# A helical minibinder against a SAR86 LysM domain-containing protein

Target, a LysM peptidoglycan-binding domain-containing protein from a SAR86 cluster bacterium: MKNLYIFFSILLFSSSCSMIEESIDSLYKEGRSSEYIVKENDTLWSIAIKNNTTPQKIAIRNSLKKPYVIFPGQVLLLSNLNRVNINQTIEPEWSLPTSSSIKRDKEGKFWLIFNGDLGDSVYAVEEGKVVLSGSVLPGYGNFIMIDHGNDYLSLYAHCDELFIKKGDLVSKNQLIASIGSSETNIPKLKFQIRKDGIPINIDNIKF

Starting binder, 76 residues: NEEEEEDEEELEEERRDLEDMLRILKELYHIAEAELEESDDEEEAEEIEEIMEDLSNAMLEVLFMLRKLEKALEEQ

Predicted starting complex, target first:
């Protein structure tokens, strides 16, 4: 009965512009718990990966039984995607990873370069969990990766000193490292943001 | 069930393949680094540096693929 109501409401809007429908869906998701409308070619696995959860959790939440058959247009409740999931459709408001006075440059489409001095402060651009801190990839020096939820990751390369460790929780604007020249020829911070494992074009990053 | 076990085994095999690829990319990077150190030709050194950058970028992409696979395996 309640699911039929939801489908009926969506059908009333289906004769209108798709942009209006997407705007309504965005407002609805911001004000309520996470709901996901199954798309063509979706699998429970692909939905689970995208939402940092498991097929089993989705199945339990939605009373699905093996073999977990889903259909396009079906509404799935993605439980315990609480506040993080409410923000999934909205890019975080990134703070700068270093001082605003430090000159920025570009390296390709996906790397911001901050031409600072050795020892200049590096800050977390958003709250999150440190998933990598150390010198583990040749060419990047002392390297930090922070998971901000909703498949957003920030990357900080060529650092001198690292003040955080894998597993640490960080606050927005928290001091996490110092600018260095590890595995590079001059002091700089090399910075990137990724969404869904894909680097974001630096022209689209808003500070 | 049997389909879930086959999917998990396929993901584990892919994880091992990506780990092997990451190891090979690191080896290639260090070989290029040694060649750069011995190069006296500015044009050759510039080509080697471009190869090293491409290898570093590839290693980062493999790391992201591994991270995605490890998350998927943990949720099984």
């Amino acid at each position: 009965m309640k699911n039929l109501y939801i489908f009926f409401s969506i059908l009333l809007f289906s004769s209108s512009c798709s942009m209006i429908e997407e705007s309504i869906d965005s407002l609805y998701k911001e004000g309520r718990s996470s709901e996901y409308i199954v798309k063509e070619n979706d699998t429970l696995w692909s939905i689970a990966i995208k939402n940092n959860t498991t097929p089993q959790k989705i199945a339990i939440r939605n009373s699905l039984k093996k073999p977990y058959v889903i259909f396009p247009g079906q509404v799935l409740l993605l439980s315990n995607l609480n506040r993080v999931n409410i923000n999934q459709t909205i890019e975080p408001e990134w703070s700068l990873p270093t001082s605003s006075s430090i000159k920025r440059d570009k390296e390709g489409k996906f790397w911001l370069i901050f031409n600072g001095d050795l020892g200049d402060s590096v800050y977390a651009v958003e709250e999150g969990k440190v998933v990598l801190s150390g010198s583990v990839l040749p060419g990047y020096g002392n390297f930090i990766m922070i998971d901000h939820g909703n498949d957003y990751l920030s990357l900080y390369a060529h650092c001198d000193e690292l003040f955080i460790k894998k597993g640490d929780l960080v606050s927005k604007n928290q001091l996490i490292a110092s600018i260095g020249s590890s595995e590079t020829n001059i002091p700089k911070l090399k910075f990137q943001i990724r969404k869904d494992g894909i680097p974001i074009n630096i022209d689209n990053i808003k500070f | 069930n049997e389909e879930e076990e086959e999917d998990e085994e396929e993901l584990e095999e892919e994880r091992r393949d990506l780990e092997d690829m990451l190891r090979i990319l690191k080896e290639l990077y260090h070989i290029a680094e040694a060649e750069l150190e011995e190069s006296d030709d500015e044009e050759e050194a510039e080509e080697i540096e471009e190869i090293m950058e491409d290898l570093s970028n590839a290693m980062l992409e493999v790391l992201f693929m591994l991270r995605k696979l490890e998350k998927a395996l943990e949720e099984q």

The binder has two helices. Helix 1 leans on target P138, while helix 2 runs from the target's V136–Y140 loop across a strand surface. There binder L60 sits among target W111, L137, Y140, F143, L155 and R194, and binder R67 and K71 pair with target D147.

All structures and binding outcomes here are predictions from modeled complexes, not measurements. Each candidate applies several swaps to the binder and is compared with the running best, initially the starting design.

## Helix 2 along the strands

M59L+E61T+E75R is predicted to leave binding about the same, so the starting design stays. Binder L59 keeps methionine's contact with target P138. Binder T61 gives up the salt bridge to target R194 and meets target I49. The pose shifts, and new contacts with target W45 may offset those that binder F64 loses on the strands.

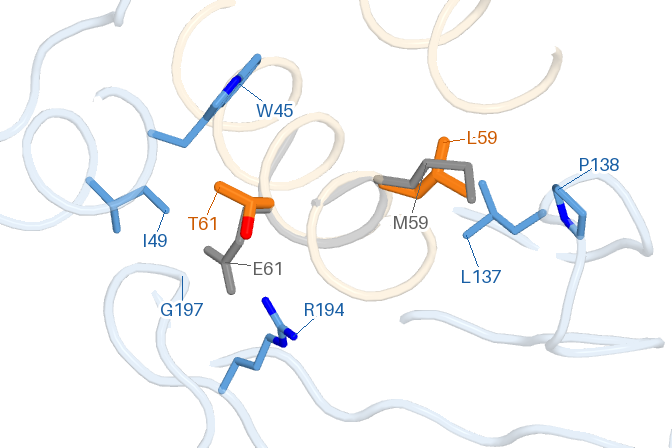
E61T and M59L near target I49, P138 and R194, with old side chains gray, new ones orange and target residues blue. Dashes in these pictures mark polar contacts in a single prediction; the description keeps to bonds found in a majority of the models.

F64Y+R67H+E75A is predicted to improve binding and becomes the running best. In a shifted pose, binder Y64 leaves target M145, L155 and R194 and hydrogen-bonds to target D151 and the G197 backbone, suggesting that its hydroxyl suits this polar edge. Binder H67 stays beside target V131, replacing the D147 salt bridge with a hydrogen bond. Binder A75 has no lasting contact.

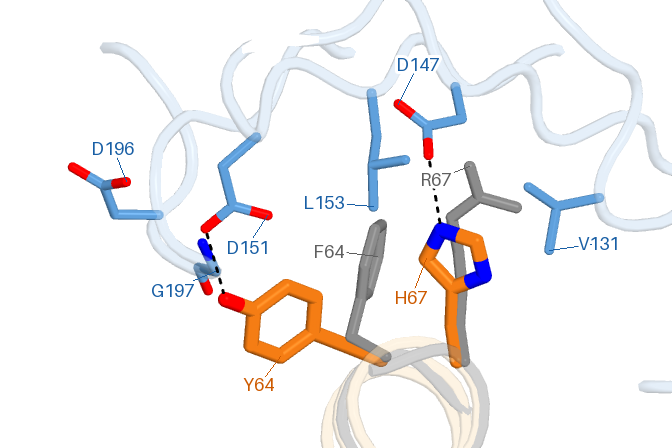
F64Y and R67H among target V131, D147, D151 and G197.

With E14W+M21Q+H67R, computed binding hardly changes, and the swaps are dropped. Binder R67 regains the salt bridge to target D147 but lies near the like charge of target K129, and binder Y64 loses its hydrogen bonds. Binder W14 and Q21 only graze target L27 and S16. The contacts do not explain why these losses cost so little.

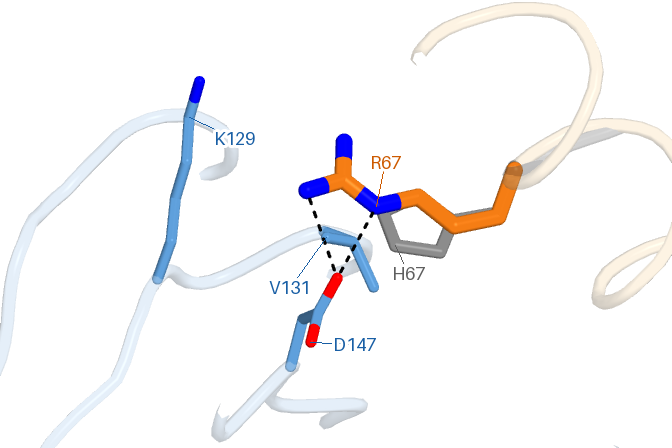
H67R beside target K129, V131 and D147.

## The P138 loop and the target's N-terminal helices

E10R+Y29L+E44K is computed to be unfavorable and is set aside. Binder L29 still meets target P138 but, unlike tyrosine, misses G139. Binder R10 and K44 keep their predecessors' contacts, with target L27 and faintly with N3. Losing a flat ring against the proline may matter, though two charge reversals and a pose shift come with it.

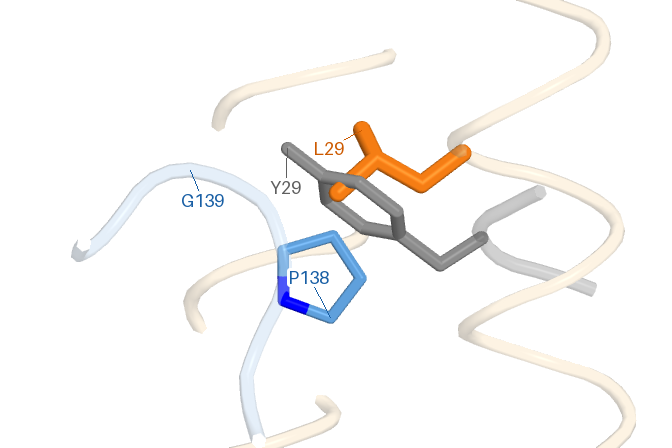
Y29L next to target P138 and G139.

Y29F+N57E+M65L is predicted to bind better and takes over as the running best. Binder F29 keeps a ring on target P138, and the lost G139 contact appears dispensable. Where binder N57 only brushed target Y140, E57 forms a salt bridge with target R194. Binder L65 trades target I20 and I24 for C17, keeping E21, and binder I51 and L55 gain contacts on the target's first helix. The new charge pair is a plausible contributor, but no swap is isolated.

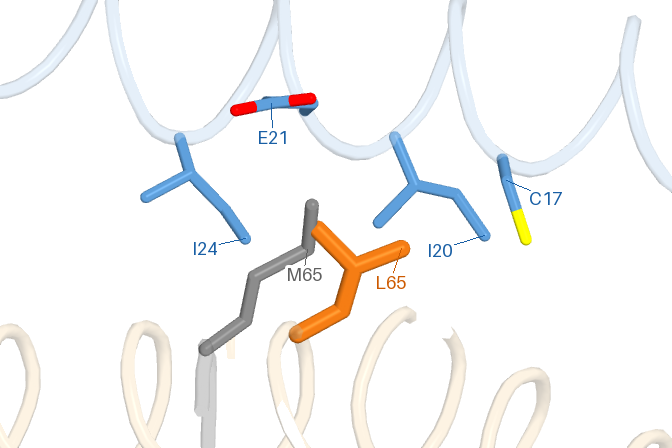
M65L among target C17, I20, E21 and I24.

## The charged rim

Computed binding goes down with E57D+E61R+H67Y, which is not kept. Binder D57 retains the bridge to target R194, Y67 retains the hydrogen bond to target D147, and R61 adds a bridge to target E21. However, binder Y64 loses target D151, and binder E53 approaches the like charge of target E107. These indirect changes may outweigh the added pair.

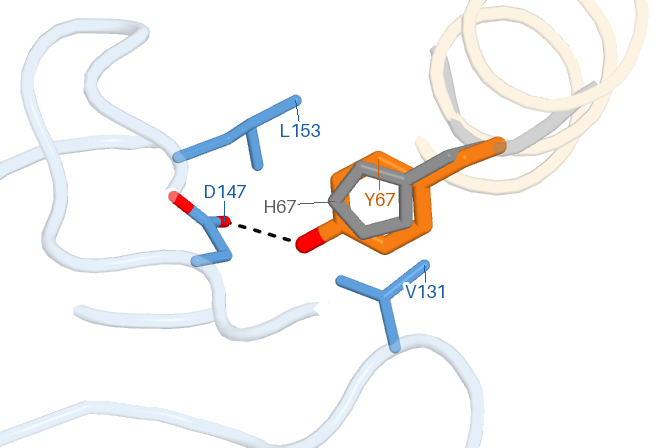
H67Y with target V131, D147 and L153.

E14L+K68Q+E74N makes no clear difference to predicted binding, and the running best stands. Binder L14 stays on target I20 without the hydrogen bond to S23, and binder N74 loses only a faint contact. Binder Q68 gives up lysine's salt bridges to target E21 and D25, suggesting that these pairs are not essential.

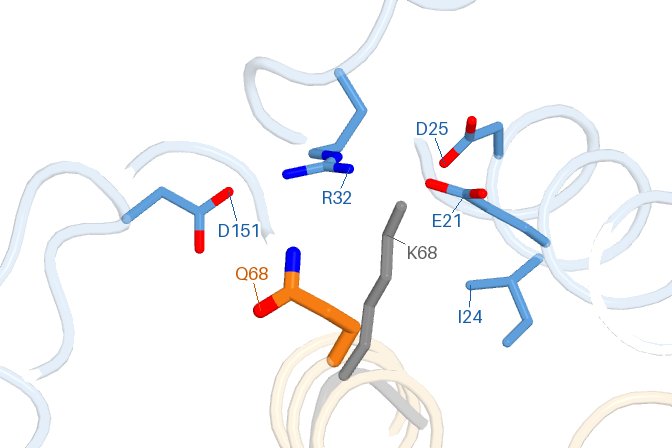
K68Q near target E21, I24, D25 and D151.

K26R+H67G+E70F is predicted to impair binding severely and is dropped. Binder R26 preserves the hydrogen bond to the target V136 backbone, so suspicion falls on the other swaps. Binder G67 abandons target V131 and D147, and glycine also tends to destabilize helices. Binder F70 loses the bridge to target K166 and finds no new partner.

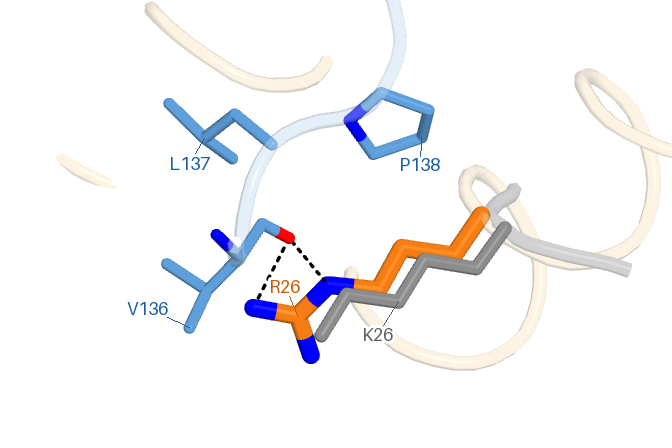
K26R beside target V136, L137 and P138.

## Nonpolar contacts on both helices

M21I+L63S+K68N is predicted to bind worse and is not carried forward. Binder I21 loses methionine's contacts with target F13, S16 and I20, while the small, polar S63 keeps target L137 but loses L132. Binder N68 forfeits the bridges to target E21 and D25. Since glutamine was tolerated at 21 and 68, reduced nonpolar contact at 63 is a reasonable suspect.

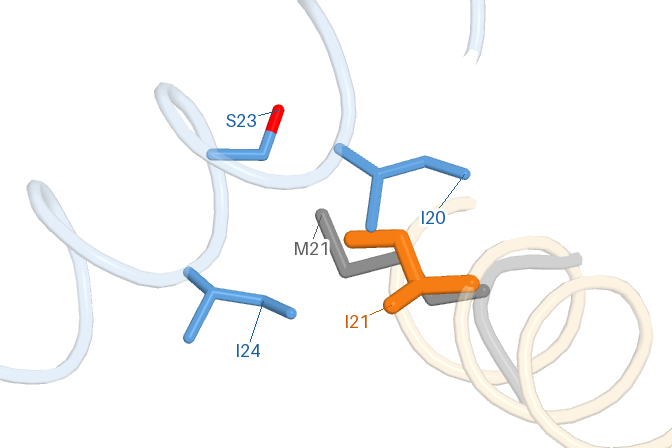
M21I near target I20, S23 and I24.

For E57N+M59W+L65W, computed binding falls sharply, and the running best is unchanged. Binder N57 cannot keep the bridge to target R194. Binder W59 adds target V136 to its loop contacts, while W65 leaves target C17 and E21. The binder adopts a different pose, perhaps because the original cannot accommodate both tryptophans.

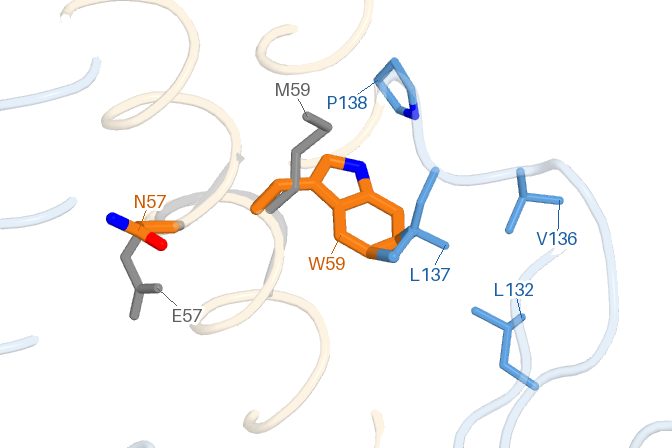
M59W and E57N with target L132, V136, L137 and P138.

E57W+K68Y+K71D is computed to be strongly unfavorable and is discarded. Binder W57 finds target F110, W111, Q192 and P199 at the expense of the R194 bridge, and binder Y68 has no stable partner. Binder D71 puts a negative charge beside target D147, where lysine formed a salt bridge. Added aromatic contact seems unable to repay the lost charge pairing.

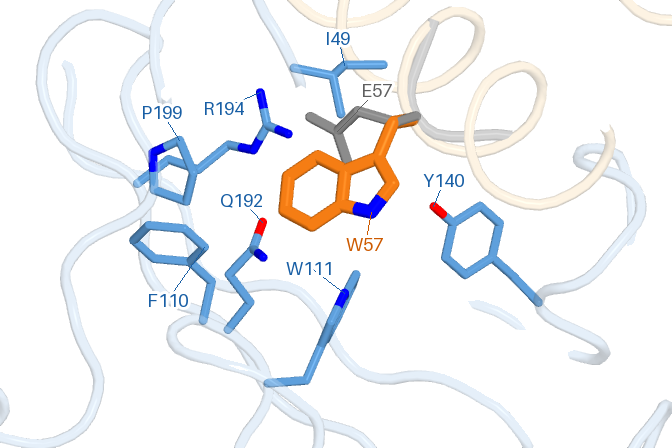
E57W among target F110, W111, Q192, R194 and P199.

## Around binder position 60

A58R+L60Y+Y64K is predicted to bind far worse and is dropped. No reliable pose emerges, so the new contacts cannot be read. Binder A58 had no steady partner, but L60 filled the largely nonpolar pocket lined by target L137, F143 and L155, where tyrosine may be too large. Binder K64 also removes the ring that lay against target D151, D196 and G197.

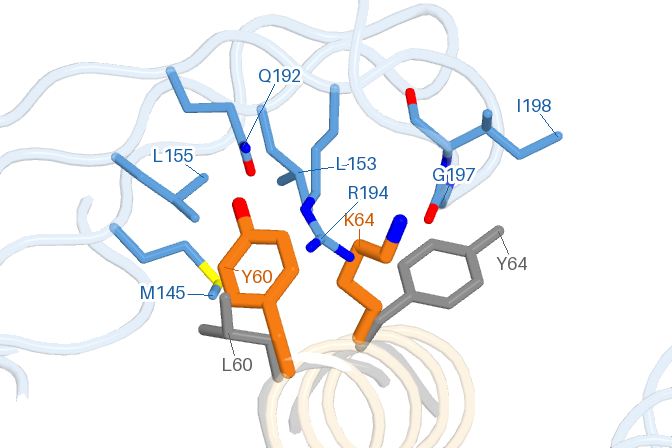
L60Y and Y64K laid onto the earlier pose, near target L153, L155, R194 and G197.

E44D+S56V+L60Q greatly impairs predicted binding and is not kept. Again the model finds no dependable placement. Binder E44 had no regular contact to lose. Glutamine at 60 would bring a polar amide into the pocket, and branched V56 could crowd target Y140, against which the serine sat closely.

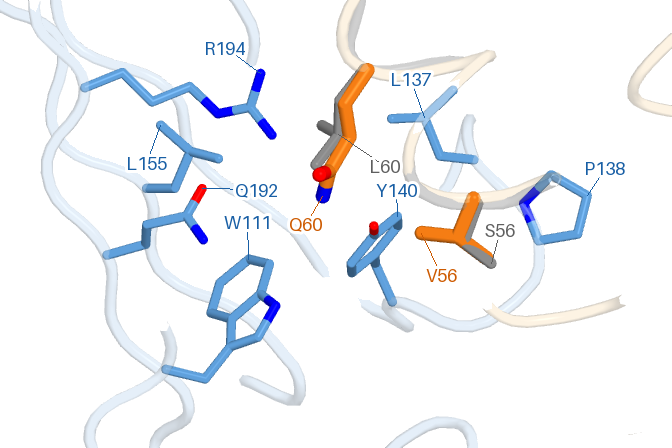
L60Q and S56V laid onto the earlier pose, near target W111, L137, Y140 and L155.

## The flanks of the pocket

Computed binding goes down steeply with D7E+E35Q+K68E, leaving the running best in place. Binder E7 leaves target L27, and Q35 loses a marginal contact with target K2. Binder E68 loses the bridges to target E21 and D25 and lands by T54, near the like charge of D151. Helix 1 contacts fall away as the pose shifts. Given the tolerated glutamine, repulsion is a likelier cause than the missing bridges alone.

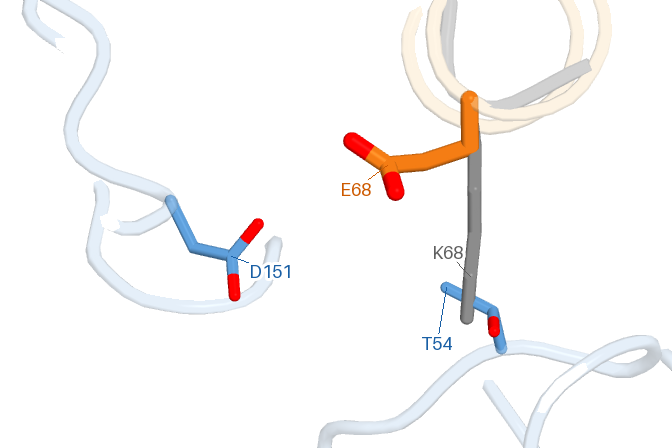
K68E beside target T54 and D151.

F29M+E35R+L60A is predicted to bind much worse and is set aside. Binder M29 loses target P138, and A60 holds none of leucine's pocket contacts. The binder lands in a different pose, with its R35 against target Y140 and hydrogen-bonded to the P138 backbone. Alanine is probably too small to anchor helix 2.

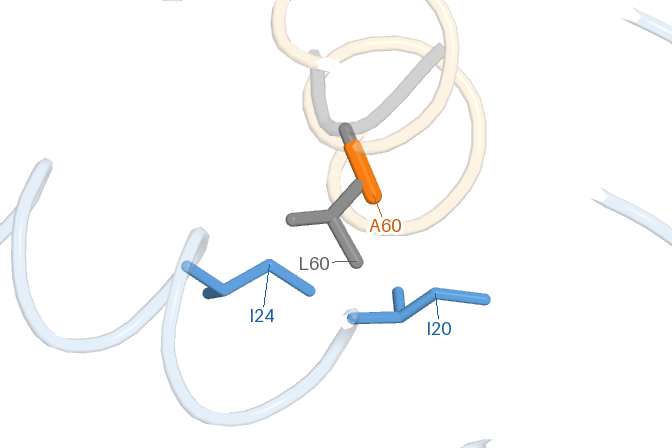
L60A, with target I20 and I24 drawn.

K26L+A58E+M59F is computed to be unfavorable and is dropped. Binder L26 still touches target P138 but cannot donate lysine's hydrogen bond to the V136 backbone. Binder E58 meets target F13, and F59 adds target V136. Meanwhile binder L60 loses target W111 and Y140, so the larger ring may be nudging its neighbor out of place.

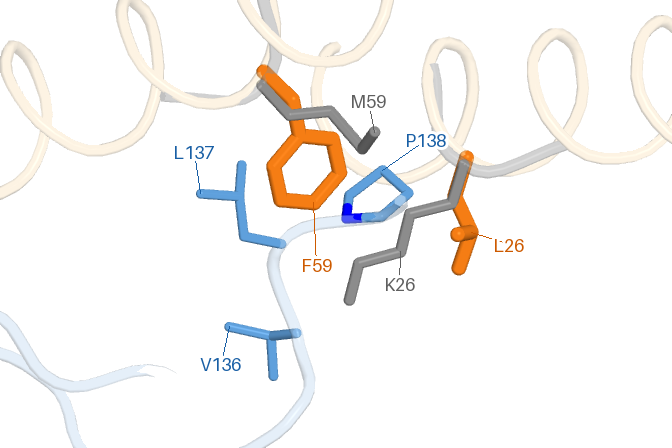
M59F and K26L against target V136, L137 and P138.

L11F+I51L+Y64F is predicted to impair binding and is not adopted. Binder F11 loses target L27, and L51 moves from target N3 and I6 to I10. Without its hydroxyl, binder F64 leaves target D151 and returns to M145, L153, L155 and R194. This fits a preference for tyrosine, although the other swaps also alter contacts.

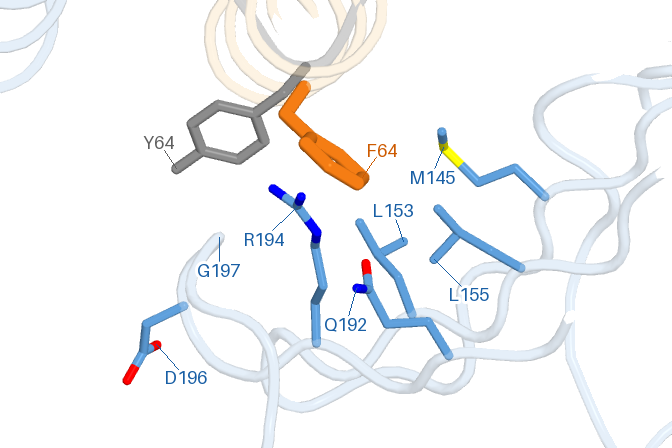
Y64F among target M145, L153, L155 and R194.

Computed binding goes down with E14F+E35D+E61P, so the running best holds. Binder F14 loses target I20 and S23, while D35 gains target K2 and I6. Binder P61 touches target I24, but proline probably distorts helix 2. Consistent with that, binder E57 loses its bridge to target R194, and L60 loses target L137 and F143.

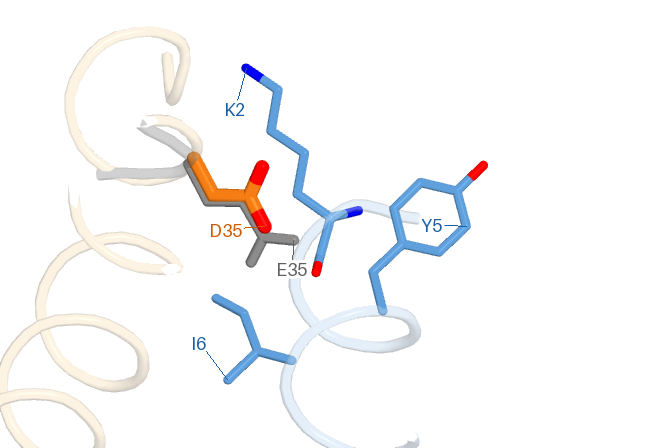
E35D near target K2, Y5 and I6.

## What the target favors

The overall best carries F64Y+R67H+E75A and Y29F+N57E+M65L. It is predicted to bind far better than the starting design, with a confidently modeled interface.

Final binder: NEEEEEDEEELEEERRDLEDMLRILKELFHIAEAELEESDDEEEAEEIEEIMEDLSEAMLEVLYLLHKLEKALEAQ

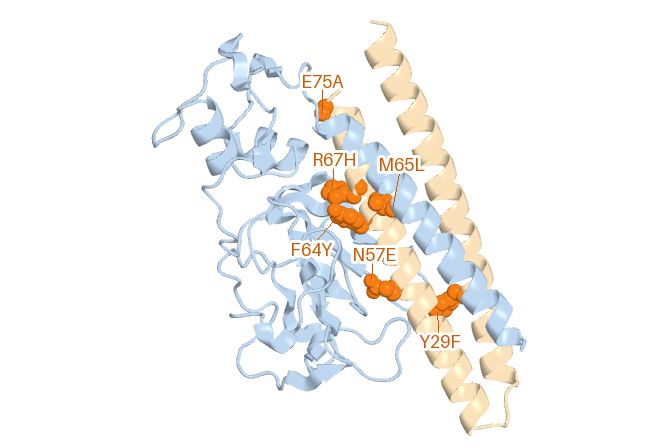
The final complex, with the target pale blue, the binder pale orange and side chains that differ from the start as orange spheres.

The predictions favor leucine at binder 60, in the pocket formed by target W111, L137, Y140, F143, L155 and R194. Every candidate replacing it is computed to bind far worse, though always alongside other swaps. Nearby, they favor a small residue at binder 56 and medium-sized nonpolar side chains at 59, 63 and 65. The target's P138 loop appears to suit an aromatic ring at binder 29 and a hydrogen-bond donor at 26.

Around this core, the models prefer complementary polar groups: binder E57 for target R194, Y64 for D151, H67 or possibly arginine with K71 for D147, and E70 for K166. Binder 68 appears to accept lysine or glutamine.

The predictions argue against acids at binder 68 and 71, large aromatics at 59 and 65, and glycine or proline within the contacting stretch of helix 2. Extra contacts bring no computed gain when the pocket or its polar rim is disturbed.